Sequence variants of a minibinder against the anti-sigma 70 protein

The starting design was a 64-residue, four-helix minibinder modelled against a mostly helical surface of its target, the anti-sigma 70 protein. All structures and binding effects described here were predicted by computation, not measured.

Target sequence: MNKDIEIVREIITIASILIKFSREDIVEDRASFIGFLNEIGIKKDGRQLNQNSFRKLITNLTAEEKKTLISEFNEGFENIYRHLAMYSNN

Starting binder sequence: QSPRYRELRRHAERHAHLTETARFFSKVLSNEEKGEAFVRSFSSARGAGEFAEAIKRMLRIAEQ

Binder helix 1 ran from target Lys20 and Phe21 to Glu72, Phe73 and Glu75, and the following loop and the start of helix 2 formed hydrogen bonds with target Glu10 and Thr13. Target Phe21 lay among binder Arg4, Leu8, Val39, Phe42 and Phe51. Helix 4 also covered target Ile26, Phe36, Glu39 and Ile40. Each round mutated the best design so far and was judged against it.

Round 1 tested A22L, and predicted binding was weaker. Binder Ala22, in helix 2, had only grazed target Thr13, and with leucine there the binder could not be placed reliably. The larger side chain may have lacked room beside the target helix. Alanine was kept.

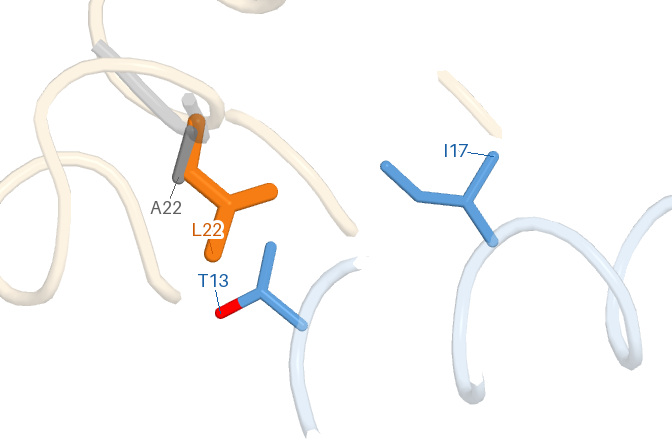
A22L is shown with the old side chain in gray, the new one in orange, and target Thr13 and Ile17 in blue. Only one of the repeated predictions is pictured each time, with dashes for its possible hydrogen bonds; the description keeps to bonds found in a majority of the models.

In round 2, L18Y+S43M+A52V was computed to be unfavorable and was dropped. Binder Leu18 in helix 1 had rested against target Glu72 and Phe73, Ser43 in helix 3 had brushed target Phe21, and Ala52 in helix 4 had met target Phe36 and Glu39. All three mutations added bulk, but the variant gave no dependable complex, and none could be singled out.

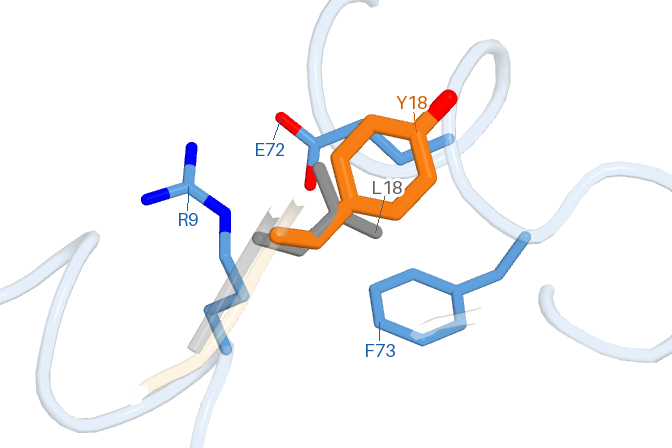
L18Y is shown with target Arg9, Glu72 and Phe73.

L8S, in round 3, was predicted to be harmful. Binder Leu8, in helix 1, had contacted target Ile17 and Phe21, whereas the placement of the serine variant was uncertain. A small polar side chain probably could not cover this hydrophobic patch, and leucine stayed.

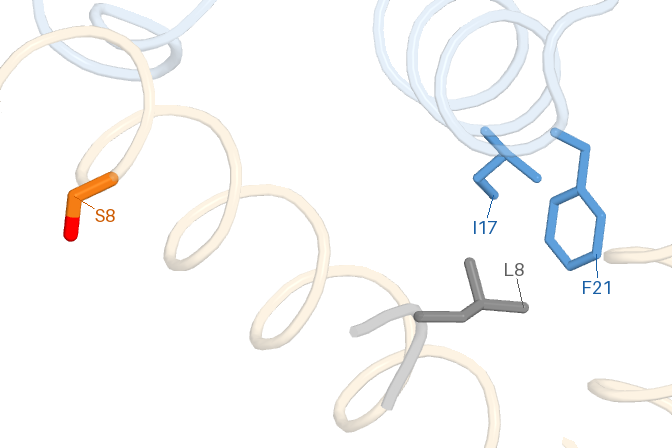
L8S is laid onto the earlier design's pose, beside target Ile17 and Phe21.

Round 4 combined F25Y+S43E+A52R, which weakened predicted binding. Binder Phe25, in helix 2, had leaned on target Ile17, while positions 43 and 52 faced target Phe21 and Phe36, respectively. Bringing polar or charged groups to these nonpolar residues may have been costly, but no trustworthy arrangement emerged to show which mutation mattered. The set was not retained.

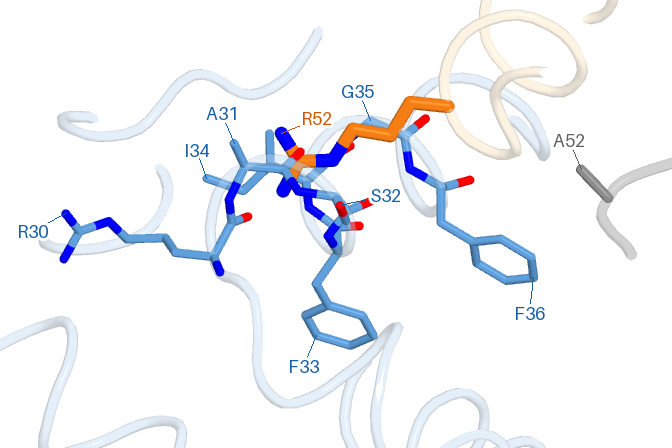
A52R is overlaid on the earlier design's pose, with target residues Arg30 through Phe36.

In round 5, L18E was computed to be unfavorable. Binder Leu18 had lain against target Glu72 and Phe73, and the new contacts could not be established. Glutamate might have been repelled by Glu72, and it was presumably a poorer partner for the Phe73 ring. The starting design remained the best design so far.

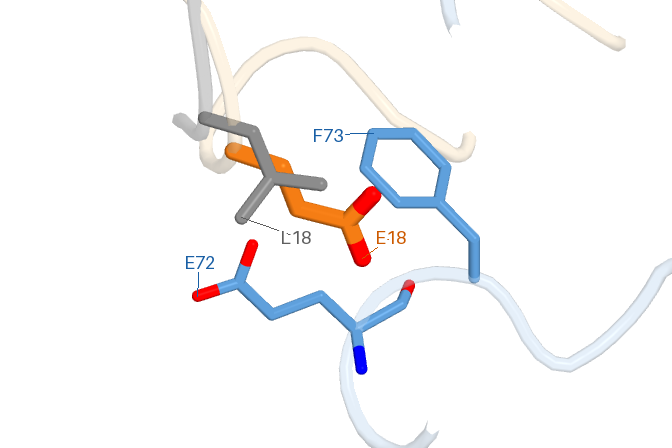
L18E appears next to target Glu72 and Phe73.

Round 6 introduced E7D+F42M+G47S, and predicted binding was much stronger. In binder helix 1, Asp7 kept the salt bridge that Glu7 had made to target Lys20, with less packing in this model. In helix 3, Phe42 had touched target Ile17 and Phe21, whereas Met42 touched only Phe21. Loop residue Gly47 had skimmed target Arg23, and Ser47 had no consistent partner. Binder Leu8 also lost its contact with target Ile17. These contacts did not explain the gain. Flexible methionine may have fitted better around Phe21, but no mutation was tested alone, and all three were carried forward.

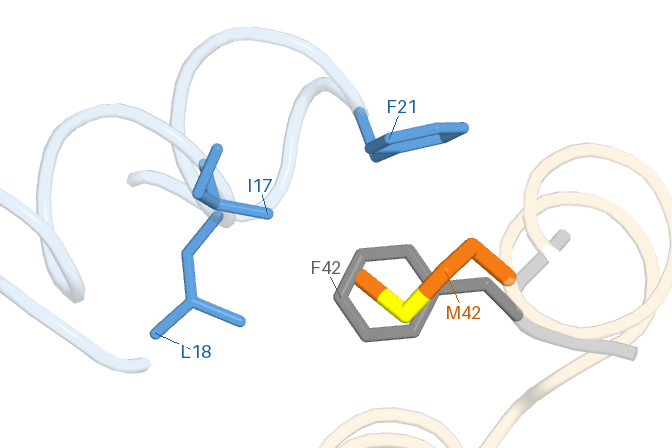
F42M is shown with target Ile17, Leu18 and Phe21.

T21I+R46M+K56Q, in round 7, was predicted to be very harmful and was set aside. Binder Thr21 in helix 2 had hydrogen-bonded to target Glu10 and touched Thr13, loop residue Arg46 had shared a backbone hydrogen bond with target Arg23, and Lys56 in helix 4 had formed a salt bridge to target Glu39 while contacting Ile40. The variant had no well-defined binding position. Losing the threonine hydroxyl or the positive charges near acidic target residues was a plausible cause, although the effects were not separated.

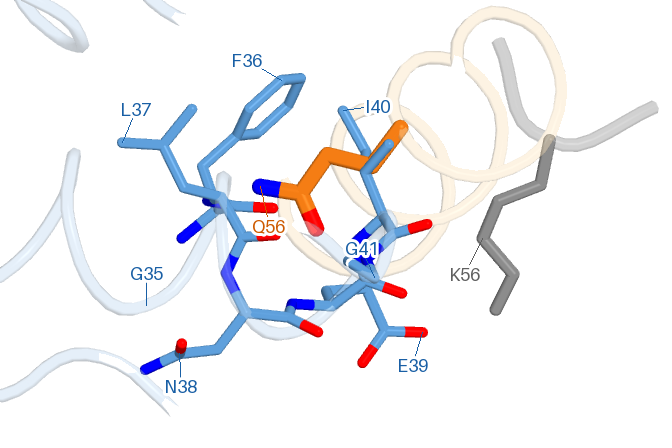
K56Q is laid onto the earlier design's pose, with target residues Gly35 through Gly41.

Round 8 tried L8D, and predicted binding was far weaker. Binder Leu8 had still been in contact with target Phe21, and the aspartate variant could not be positioned with any certainty. Burying a carboxylate against an aromatic ring is generally costly, which fitted the earlier result with serine. Leucine was again kept.

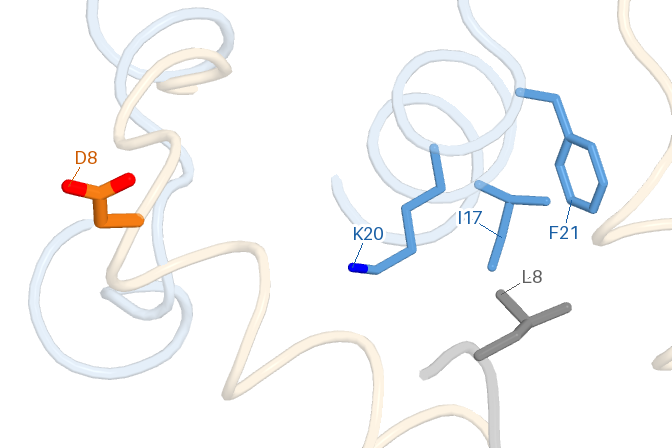
L8D is superimposed on the earlier design's pose, near target Ile17, Lys20 and Phe21.

In round 9, H15R was computed to be strongly unfavorable. Binder His15, in helix 1, had sat against target Phe73 and Phe77, and no reliable complex was obtained with arginine. Despite the acidic target residues nearby, this site seemed to suit a compact ring better than a long charged chain, and histidine remained.

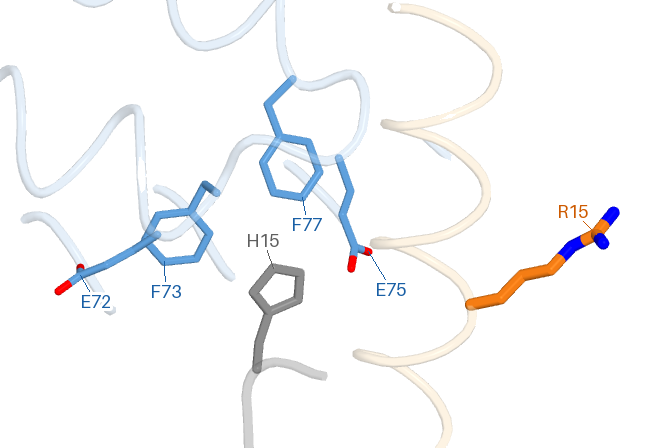
H15R is overlaid on the earlier design's pose, with target Glu72, Phe73, Glu75 and Phe77.

F51L, in round 10, was predicted to be helpful and was adopted. Binder Phe51, in helix 4, had contacted target Leu18, Arg23 and Phe36, and Leu51 kept Arg23 and Phe36. The lost contact did not account for an improvement, though a smaller hydrophobic side chain may have let the helix settle more comfortably.

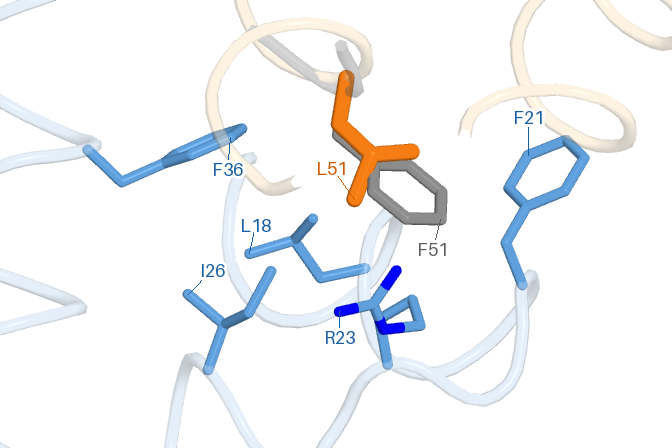
F51L is shown among target Leu18, Phe21, Arg23, Ile26 and Phe36.

Round 11 tested L8M, which made predicted binding much weaker and was rejected. Unlike Leu8, binder Met8 held no stable contact with target Phe21, and the binder shifted on the target. Binder Arg4 lost its contact with target Phe21, Asp7 its salt bridge to target Lys20, and His11 its hydrogen bond to target Ser16. Together with the serine and aspartate variants, this suggested that hydrophobicity alone was insufficient and that leucine's branched shape helped seat helix 1.

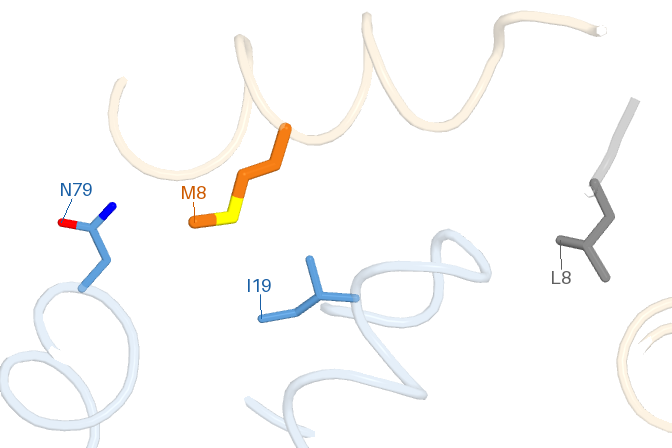
L8M is shown with the old binder laid onto the new pose, alongside target Ile19 and Asn79.

With H11F, in round 12, predicted binding was stronger. Binder His11, in helix 1, had hydrogen-bonded to target Ser16 and touched Lys20. Phe11 gave up that bond but lay across target Thr13, Ser16 and Lys20, and binder Arg4 gained a hydrogen bond to the backbone of target Lys20. Broader coverage of the target helix apparently outweighed the lost polar contact, and the mutation was carried forward.

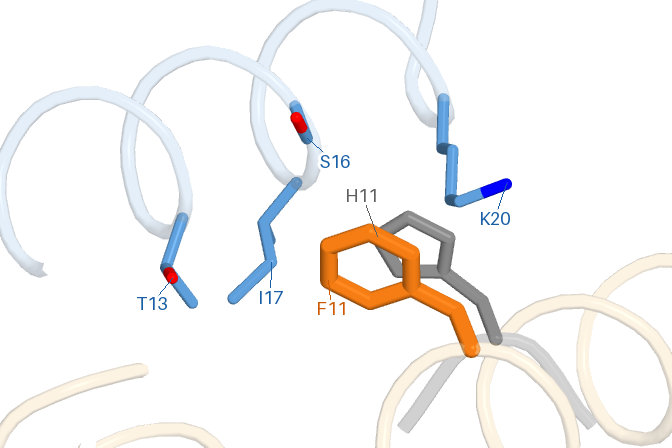
H11F is shown with target Thr13, Ser16, Ile17 and Lys20.

In round 13, F11Y was predicted to be harmless but offered no gain. Binder Tyr11 restored a hydrogen bond to target Ser16 and stayed against Ser16 and Lys20, but it lacked the Thr13 contact of phenylalanine. The backbone hydrogen bond between binder Arg46 and target Arg23 also disappeared. These changes may have cancelled out, and Phe11 was kept.

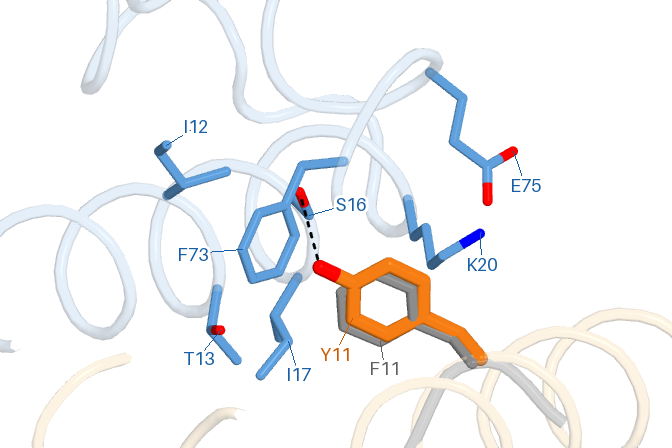
F11Y appears with target residues including Thr13, Ser16, Ile17 and Lys20.

A52V, in round 14, left predicted binding about the same and was not adopted. Binder Val52 reached target Ile40 in addition to Phe36 and Glu39, and binder Glu53 no longer lay near the like charge of target Glu39. Against this, binder Arg46 lost its bond to target Arg23, and Ala48 its contact with target Ile26. The tolerance of valine pointed toward L18Y or S43M as the problem in round 2, although the surrounding sequence had since changed.

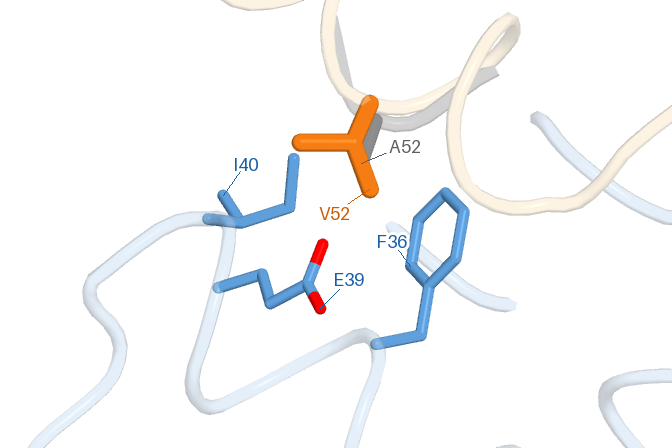
A52V is shown facing target Phe36, Glu39 and Ile40.

Round 15 tested E20K, which was computed to be neutral. At the start of binder helix 2, Lys20 made the same backbone hydrogen bond to target Glu10 as Glu20 had, while the bond from binder Arg46 to target Arg23 was lost. Contact through the main chain probably explained why reversing the charge mattered so little. Glutamate stayed.

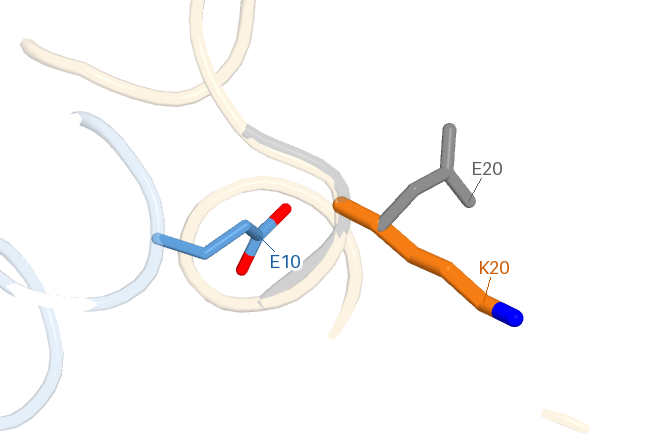
E20K is shown beside target Glu10.

In round 16, A22Q was predicted to be very harmful and was discarded. Binder Gln22 pressed against target Thr13 and hydrogen-bonded to it, where alanine had scarcely reached, and binder Phe25 also gained contact with Thr13. However, hydrogen bonds were lost between binder Thr19 and target Thr13, binder Glu20 and target Glu10, and binder Arg4 and target Lys20. As with leucine, a larger residue here seemed to disturb the surrounding fit.

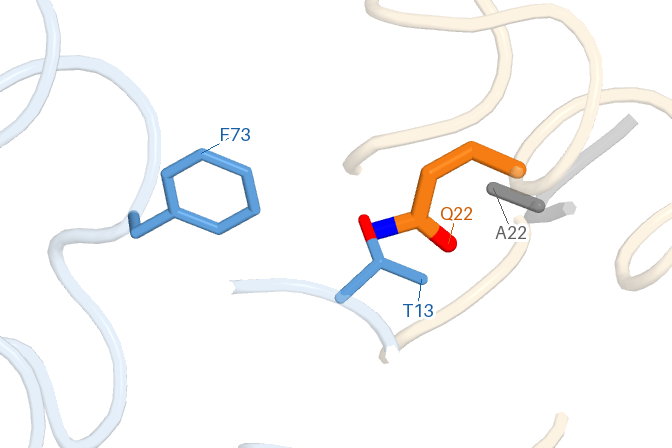
A22Q is shown with target Thr13 and Phe73.

Round 17 combined F11L+T21E+S47D, and predicted binding was far weaker. Binder Phe11 had covered target Thr13, Ser16 and Lys20, Thr21 had bonded to target Glu10 through both backbone and side chain, and Ser47 had lain at the edge of target Arg23. The variant yielded no credible complex and was not kept. Repulsion between binder Glu21 and target Glu10 was one possible cause and loss of the aromatic ring another, but neither was isolated.

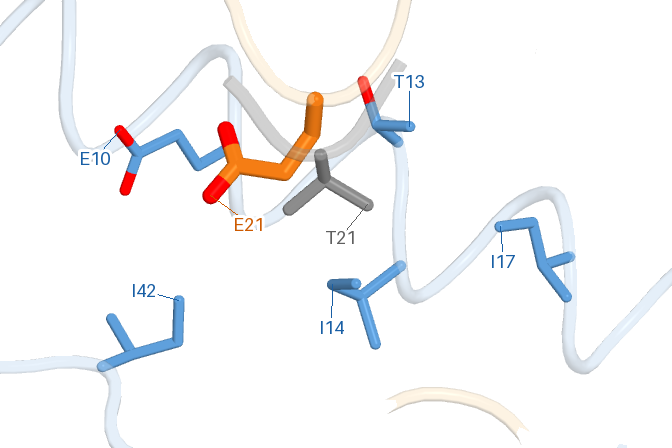
T21E is shown with target Glu10, Thr13, Ile14, Ile17 and Ile42.

The best design overall came from round 12 and carried E7D+H11F+F42M+G47S+F51L. Its interface was modelled with confidence, and its predicted binding was much stronger than that of the starting design.

Final binder sequence: QSPRYRDLRRFAERHAHLTETARFFSKVLSNEEKGEAFVRSMSSARSAGELAEAIKRMLRIAEQ

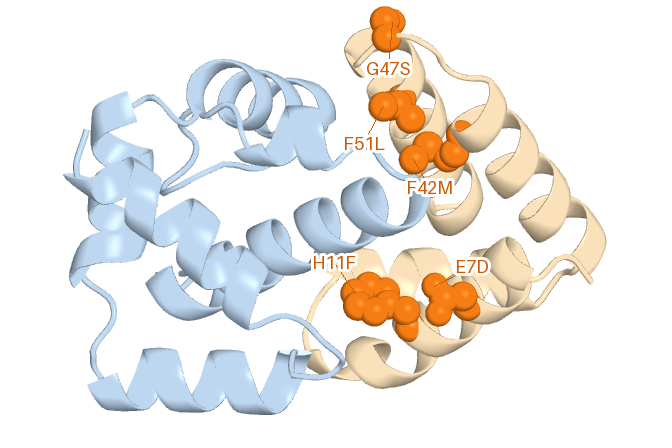
The whole final complex is shown with the target in pale blue, the binder in pale orange, and the side chains that differ from the start as orange spheres.

Overall, the predictions favored closely fitted nonpolar side chains along the target helix bearing Thr13, Ile17 and Phe21. On the binder, that meant leucine at position 8 and phenylalanine or tyrosine at 11, accompanied by Phe25, Val39 and Met42, although Met42 was supported only jointly with Asp7 and Ser47. Binder His15 and Leu18 suited the patch around target Glu72 and Phe73. Against target Phe36, leucine was preferred to phenylalanine at binder position 51, and alanine or valine served at 52. The favored designs also kept hydrogen bonds from binder residues 19 to 21 to target Glu10 and Thr13, and salt bridges from binder Asp7, Arg14 and Lys56 to target Lys20, Glu75 and Glu39, respectively, though their separate worth was not established. The predictions argued against replacing binder Leu8, even with methionine, enlarging Ala22, or placing arginine at 15 or glutamate at 18, and more tentatively against giving up the hydroxyl of Thr21.